# Designing a nanobody against ribosomal protein L18E

The target is ribosomal protein L18E from the TACK group.

Target sequence: MVSHRYLAKKKLRTLKNYSKLWKVVYRYVKRPRRKMVEVNVEKLNYLTREGDIAVVPGVVLGGGKIDHKITVVAVSFTKGSLKKLEEAGCKYIYMWELDEPPRGPNIKLII

Starting nanobody, numbered sequentially along the chain: DVQLVESGGGLVQPGGSLRLSCAASESISRFFLLAWYRQGPGEQRELVAVIFSDGTTDYADSVKGRFTISRDNAKNMVYLLMSNLRPEDTAVYYCNRGSRGPWGQGTQVTVSS

In silico complex, binder last:
């Protein structure tokens, strides 16, 4: 079976070479499934400003609210989280779908 | 944008075979993956088979051992060879380089006795 986690791990074998950030992301994503990072949208809301790029090395969950536009790169997203991200005008990207790592000063690793 | 055009679907009896084709508008050799998805009546689109840039493949459990994905980089083609078809394989089949659109028109496969 092909899962978002499997695809992300495979993609990160090359992404990890891009920067220290992506090496850290790879380390978190390689952890056993029971230890996978889980981040609710409310934590994204609290830790980001409009225009930020949030990198979550795990699953984004639908708990709470998000009220500003960001780009979220994650291993996977729950249905509830996608609904809330779309309602707030956010852009979401599955990690394996990255053609190239995002660039800019407003990239935040969120665990 | 890369355009991917699916073809090769049709009506087939249970146990039969079909080969689906996916023609790409540009070189496919550098895509991280190419995949076949399917969507049955009233169902969500599901991943069926994937081929990665390194040539490795993977399959949904429901088709493992019956379907084979392959690629021809020189022709910019991706194929899905479907064998031992079952009624539950009835769906519109789509080729894509990601999990999101744009999606093509797809190609209908109908398995009926």
């Amino acid at each position: 079976m092909v899962s978002h986690r499997y695809l992300a791990k495979k993609k990160l074998r090359t992404l990890k070479n891009y920067s220290k950030l992506w090496k850290v992301v790879y380390r978190y994503v390689k952890r056993p499934r029971r230890k996978m990072v889980e981040v609710n949208v409310e934590k994204l809301n609290y830790l980001t400003r409009e225009g930020d790029i949030a990198v979550v090395p795990g699953v984004v969950l639908g708990g709470g609210k998000i009220d500003h536009k960001i780009t979220v790169v994650a291993v996977s997203f729950t249905k509830g989280s996608l609904k809330k991200l779309e309602e707030a005008g956010c852009k979401y990207i599955y990690m394996w779908e990255l053609d190239e790592p995002p660039r800019g000063p407003n990239i935040k690793l969120i665990i | 944008d890369v355009q991917l055009v699916e073809s090769g679907g049709g009506l087939v009896q249970p146990g039969g075979s079909l080969r689906l084709s996916c023609a790409a508008s540009e070189s496919i050799s550098r895509f991280f993956l190419l995949a076949w998805y399917r969507q049955g009546p009233g169902e969500q689109r599901e991943l069926v088979a994937v081929i990665f840039s390194d040539g490795t493949t993977d399959y949904a459990d429901s088709v493992k051992g019956r379907f084979t994905i392959s690629r021809d980089n020189a022709k910019n083609m991706v194929y899905l060879l479907m064998s031992n078809l079952r009624p539950e394989d009835t769906a519109v089949y789509y080729c894509n380089r990601g999990s999101r659109g744009p999606w093509g028109q797809g190609t209908q496969v109908t398995v009926s006795s």

All structures and binding outcomes here are computed predictions, with no experimental measurement behind them.

## 1. p.Phe32Ile, p.Asp58Val and p.Ser99Tyr

With p.Phe32Ile, p.Asp58Val and p.Ser99Tyr, predicted binding comes out weaker than for the starting nanobody, which remains the reference, meaning the best design so far. Originally, binder Phe32 in CDR1 lies against target Lys10, Lys11 and Trp96, and Asp58 in CDR2 meets target Val2. Ser99 in CDR3 touches target Trp96 and hydrogen-bonds to target Glu97. The variant cannot be placed reliably, and no single change can be blamed.

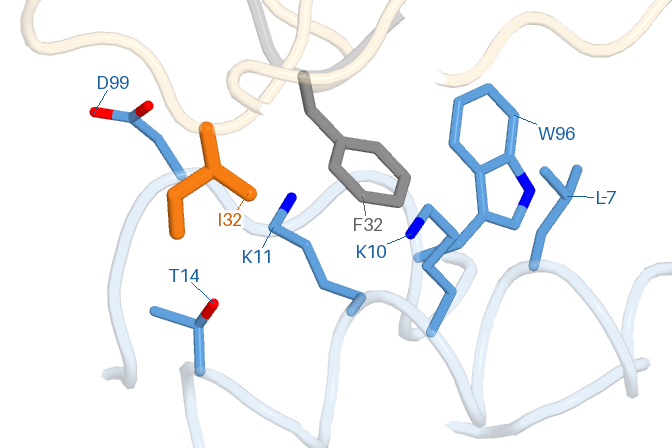
Binder change p.Phe32Ile, with the old side chain gray, the new one orange and target residues, including Lys10, Lys11 and Trp96, blue. The close-ups each come from a single predicted structure, whose polar contacts are dashed; the text follows the consensus of the predictions, so the two can differ.

## 2. p.Asp58Lys

Consider p.Asp58Lys, which is predicted to help binding and is carried into the reference. Binder Lys58 keeps the contact with target Val2 and also reaches target Tyr6. Its longer aliphatic stem probably covers more of this patch, and a positive charge can sit favorably beside an aromatic ring.

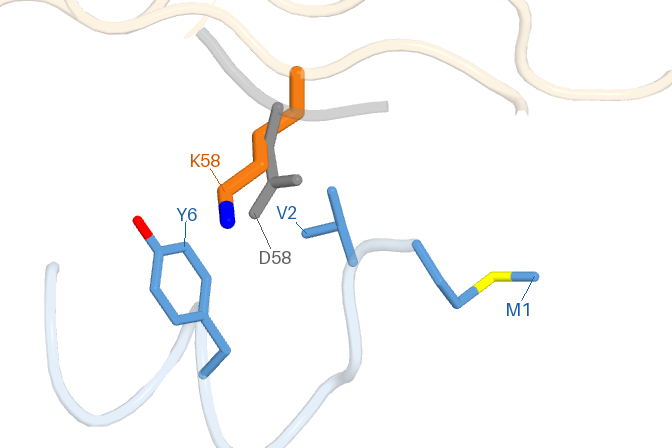
Binder change p.Asp58Lys with target Met1, Val2 and Tyr6.

## 3. p.Arg97Tyr

The p.Arg97Tyr variant is expected to associate with the target less readily than the reference. Binder Arg97 in CDR3 forms a salt bridge with target Asp99, whereas the uncharged tyrosine only grazes target Trp96. A new contact between binder Arg100 and target Tyr94 apparently fails to compensate.

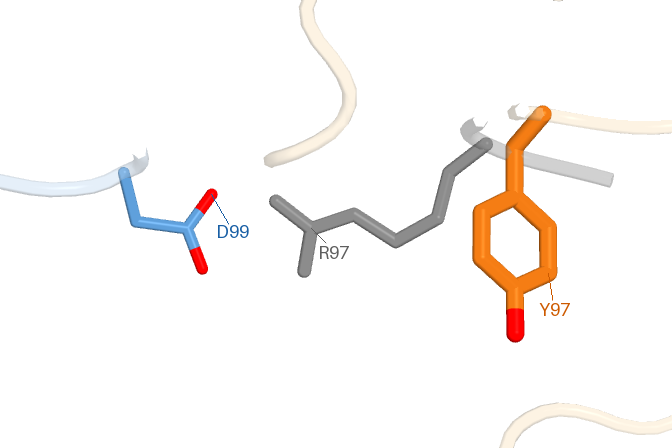
Binder change p.Arg97Tyr with target Asp99.

## 4. p.Phe32Trp, p.Ser99Thr and p.Arg100Lys

Relative to the reference, p.Phe32Trp, p.Ser99Thr and p.Arg100Lys make the nanobody a better predicted binder, and all three are kept. Binder Trp32 covers target Lys10, Lys11 and Trp96, though it lacks the contact that the reference's Phe32 has with target Leu7. Binder Thr99 retains the hydrogen bonding to target Glu97 and, with its extra methyl group, rests against target Tyr94 and Glu97 as well as Trp96. Binder Lys100 preserves the salt bridge to target Glu97 and still leans on target Tyr92, but loses the hydrogen bond to that tyrosine's backbone.

Elsewhere, binder Leu33 reaches target Leu7, and framework Leu47 settles against target Val2 with a hydrogen bond between their backbones. The salt bridge of binder Arg97 disappears, so it seems dispensable here. The gain cannot be assigned to any one change.

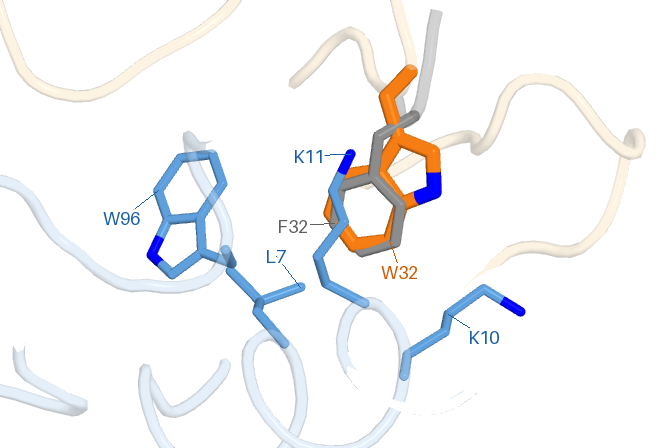
Binder change p.Phe32Trp with target Leu7, Lys10, Lys11 and Trp96.

## 5. p.Trp32Asp

For p.Trp32Asp, predicted affinity is severely compromised relative to the reference. The binder's indole lies across target Lys10, Lys11 and Trp96, and with aspartate no credible complex emerges. Although the lysines might seem to invite an acid, this patch probably needs a broad nonpolar face against their stems.

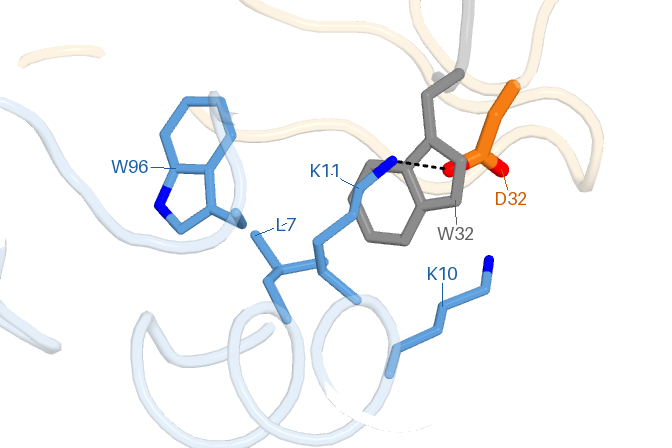
Binder change p.Trp32Asp with target Leu7, Lys10, Lys11 and Trp96.

## 6. p.Gly98Arg

In the presence of p.Gly98Arg, modelled binding appears diminished against the reference. Binder Gly98 in CDR3 only brushes target Trp96 and Glu97, and arginine adds just a glancing approach to target Asp99. Meanwhile, binder Lys100 loses its salt bridge to target Glu97, and binder Leu33 leaves target Leu7. The bulky cation seems to disturb existing contacts without securing its own.

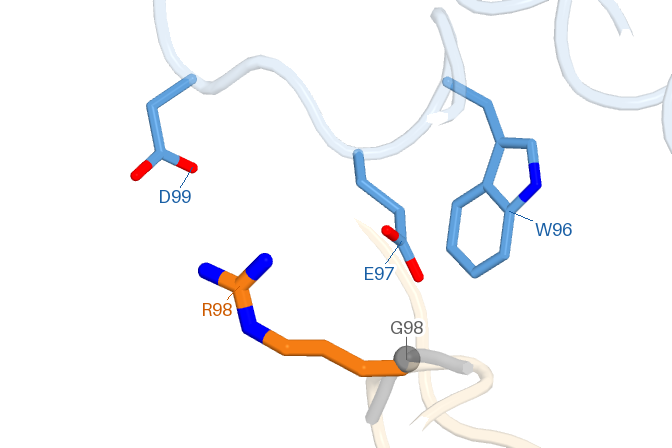
Binder change p.Gly98Arg with target Trp96, Glu97 and Asp99.

## 7. p.Leu33Thr, p.Thr56Ile and p.Thr99Ser

With p.Leu33Thr, p.Thr56Ile and p.Thr99Ser, computed binding comes out far weaker than for the reference. The changes shorten the side chain facing target Leu7 and Trp96, remove the CDR2 hydroxyl that hydrogen-bonds to target Lys10, and trim a methyl group near target Tyr94. Each could matter, but the variant's placement is too uncertain to show which contacts survive.

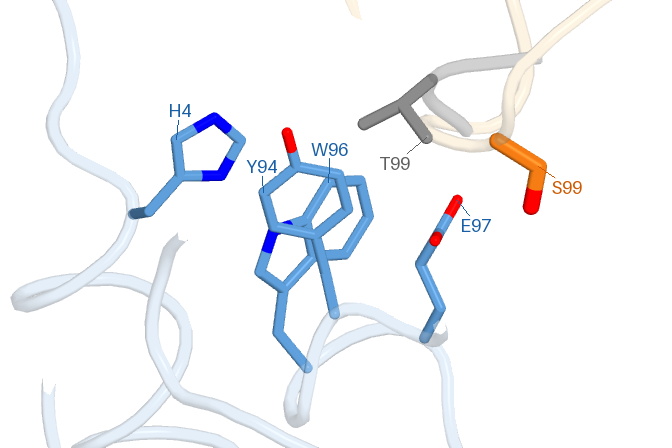
Binder change p.Thr99Ser, laid onto the earlier design's pose, with target His4, Tyr94, Trp96 and Glu97.

## 8. p.Lys58Arg, p.Tyr59Asn and p.Thr99Tyr

Consider p.Lys58Arg, p.Tyr59Asn and p.Thr99Tyr, which together are predicted to hurt binding greatly. In the reference, binder Lys58 lies against target Val2 and Tyr6, binder Tyr59 scarcely reaches that valine, and binder Thr99 fits among target Tyr94, Trp96 and Glu97. The variant has no dependable bound structure. Tyrosine may be too large for position 99, as in variant 1, but neither variant isolates it.

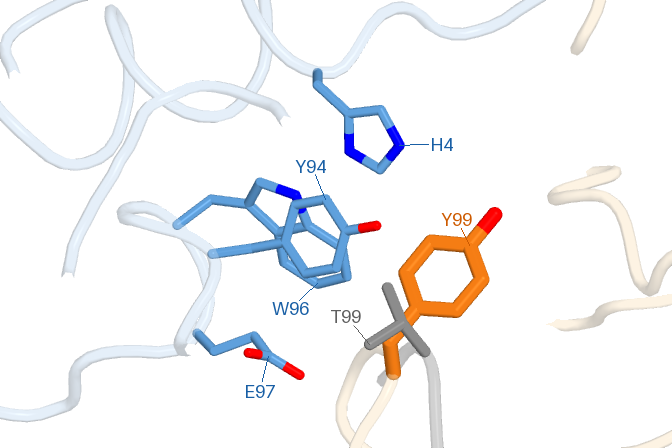
Binder change p.Thr99Tyr with target His4, Tyr94, Trp96 and Glu97.

## 9. p.Trp32Leu

The p.Trp32Leu variant is expected to associate far less readily than the reference. No trustworthy arrangement replaces the tryptophan's fit against target Lys10, Lys11 and Trp96. Hydrophobicity alone thus seems insufficient, perhaps because branched leucine lacks the flat surface of a ring.

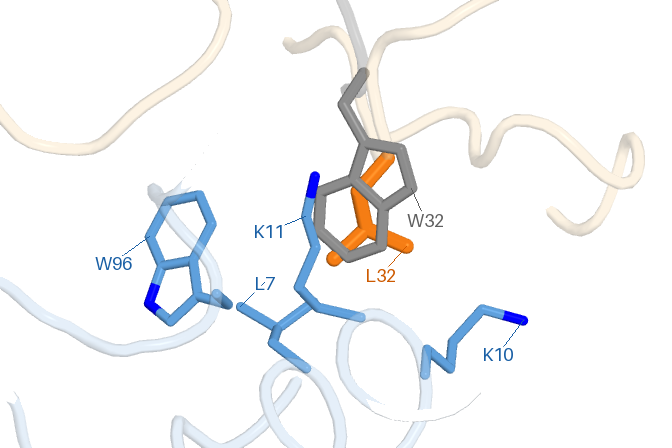
Binder change p.Trp32Leu with target Leu7, Lys10, Lys11 and Trp96.

## 10. p.Leu33Met

Relative to the reference, p.Leu33Met makes the nanobody a poorer predicted binder. Leucine at this CDR1 position spans target Leu7 and Trp96, whereas methionine touches only the tryptophan. Binder Leu47 also loses its backbone hydrogen bond to target Val2, while binder Ala60 and Thr99 part from target Met1 and Tyr94, respectively. The unbranched chain may shift how the whole nanobody sits.

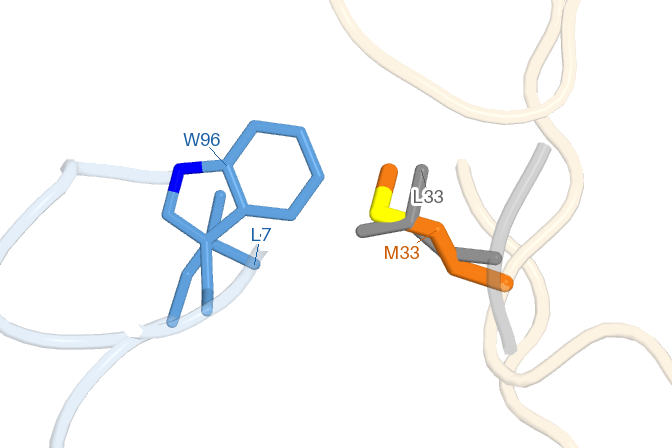
Binder change p.Leu33Met with target Leu7 and Trp96.

## 11. p.Trp32Tyr

For p.Trp32Tyr, computed affinity is heavily compromised relative to the reference. Binder Tyr32 touches target Lys11 and hydrogen-bonds to its backbone, but gives up target Lys10 and Trp96. Binder Leu33 loses target Leu7, and the restored salt bridge from binder Arg97 to target Asp99 does not rescue the variant. Since phenylalanine covers this patch in earlier designs, the hydroxyl may be drawing the ring out of place.

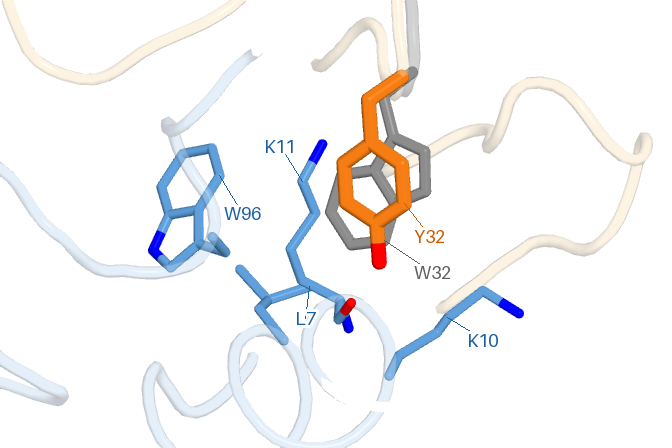
Binder change p.Trp32Tyr with target Leu7, Lys10, Lys11 and Trp96.

## 12. p.Phe52Leu

In the presence of p.Phe52Leu, predicted binding appears greatly diminished against the reference. Binder Phe52 in CDR2 covers Tyr6, Leu7 and Lys10 along a target helix, while leucine reaches only Lys10. The backbone hydrogen bond between binder Leu47 and target Val2 is also lost. The ring's breadth is probably needed to span this helical face.

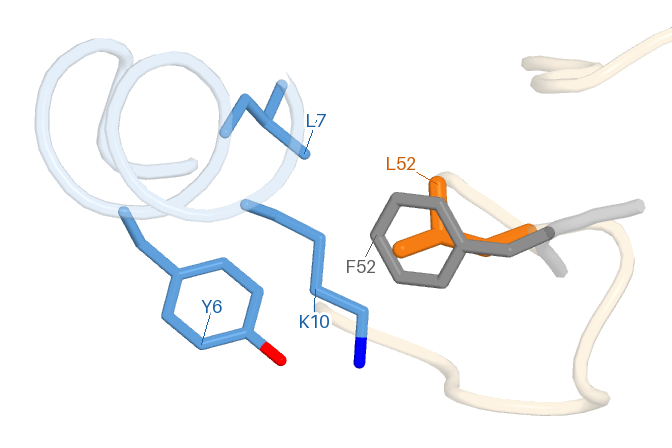
Binder change p.Phe52Leu with target Tyr6, Leu7 and Lys10.

## 13. p.Phe52Gln

With p.Phe52Gln, modelled binding comes out much weaker than for the reference. The variant finds no convincing position on the target. A flexible polar amide is presumably a poor substitute for a phenyl ring against target Tyr6, Leu7 and the stem of Lys10.

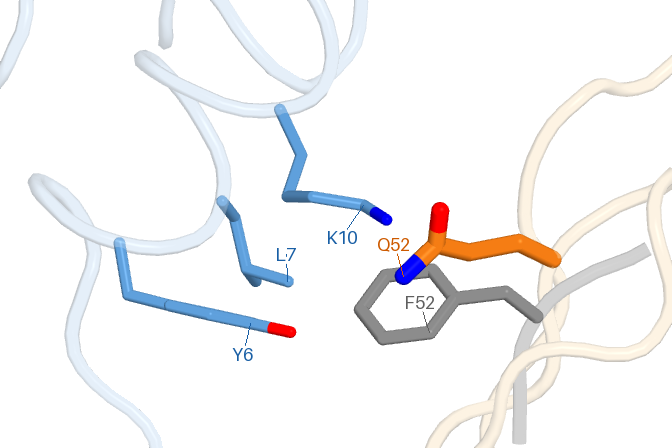
Binder change p.Phe52Gln with target Tyr6, Leu7 and Lys10.

## 14. p.Trp32Phe, p.Phe52Leu and p.Lys100Tyr

Consider p.Trp32Phe, p.Phe52Leu and p.Lys100Tyr, which are predicted to hurt binding severely compared with the reference. Both aromatic side chains around target Lys10 are replaced by smaller ones, and the charge that pairs with target Glu97 is removed. The new contacts cannot be established. Since p.Phe52Leu is very damaging alone, the effects of the other changes remain unknown.

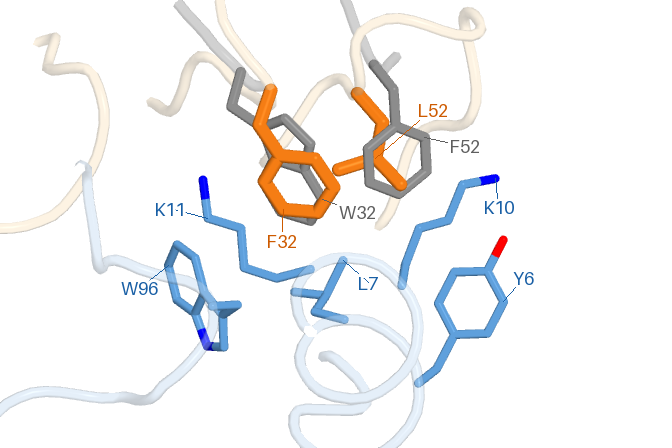
Binder changes p.Trp32Phe and p.Phe52Leu with target Tyr6, Leu7, Lys10, Lys11 and Trp96.

## 15. p.Gly98Asn

The p.Gly98Asn variant is expected to associate more readily than the reference, and replaces it. Where glycine only skims target Trp96 and Glu97, binder Asn98 sits against the glutamate. A modest, neutral side chain seems to fill the available space without the disruption seen with arginine.

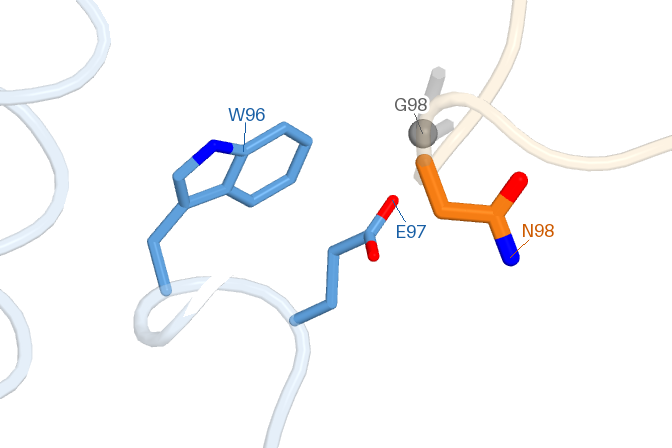
Binder change p.Gly98Asn with target Trp96 and Glu97.

## 16. p.Val50Ala, p.Asp54Ser and p.Asn98Ser

Relative to the reference, p.Val50Ala, p.Asp54Ser and p.Asn98Ser make the nanobody a far poorer predicted binder. In CDR2, Val50 touches target Val2 and Asp54 forms a salt bridge with target Lys10, but neither replacement holds a lasting contact. Binder Ser98 merely grazes target Trp96 and Glu97. All three side chains seem too short, although their separate costs are unresolved.

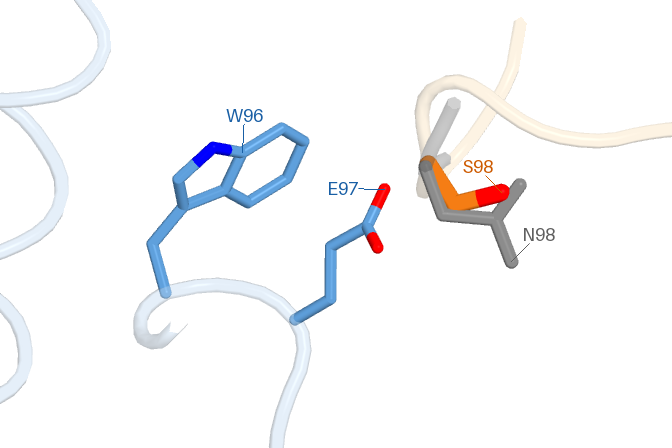
Binder change p.Asn98Ser with target Trp96 and Glu97.

## The resulting design and the target's preferences

The best design is variant 15, which carries p.Phe32Trp, p.Asp58Lys, p.Gly98Asn, p.Ser99Thr and p.Arg100Lys. It is predicted to bind far better than the starting nanobody, through a confidently modelled interface.

Final sequence: DVQLVESGGGLVQPGGSLRLSCAASESISRFWLLAWYRQGPGEQRELVAVIFSDGTTKYADSVKGRFTISRDNAKNMVYLLMSNLRPEDTAVYYCNRNTKGPWGQGTQVTVSS

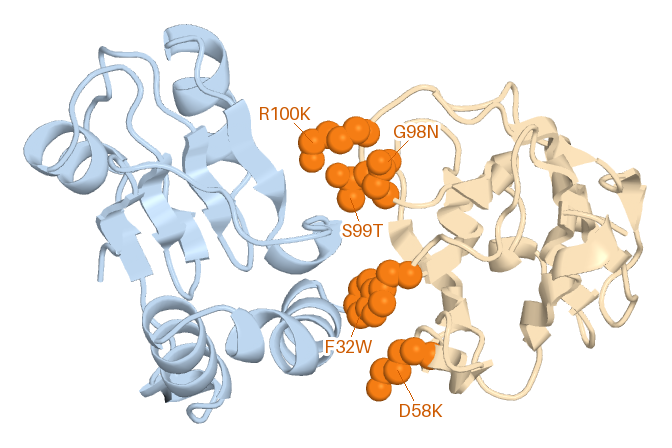
The whole final complex, with the target pale blue, the binder pale orange and side chains that differ from the start as orange spheres.

The predictions favor a nonpolar binder core over target Tyr6, Leu7, Lys10, Lys11 and Trp96, with tryptophan at position 32, leucine at 33 and phenylalanine at 52. Binder Asp54 and Thr56 supply polar partners for target Lys10, although neither is tested alone. Near the target's amino terminus, lysine is preferred to aspartate at binder position 58, alongside nonpolar contacts from binder Leu47, Val50 and Ala60. Around target Glu97, the favored CDR3 offers a compact asparagine at 98, a small hydroxyl-bearing side chain at 99 and a positive charge at 100.

The predictions most clearly disfavor aspartate, leucine or tyrosine at binder position 32 and leucine or glutamine at 52. Methionine at 33, tyrosine at 97 and arginine at 98 carry smaller but plain predicted penalties.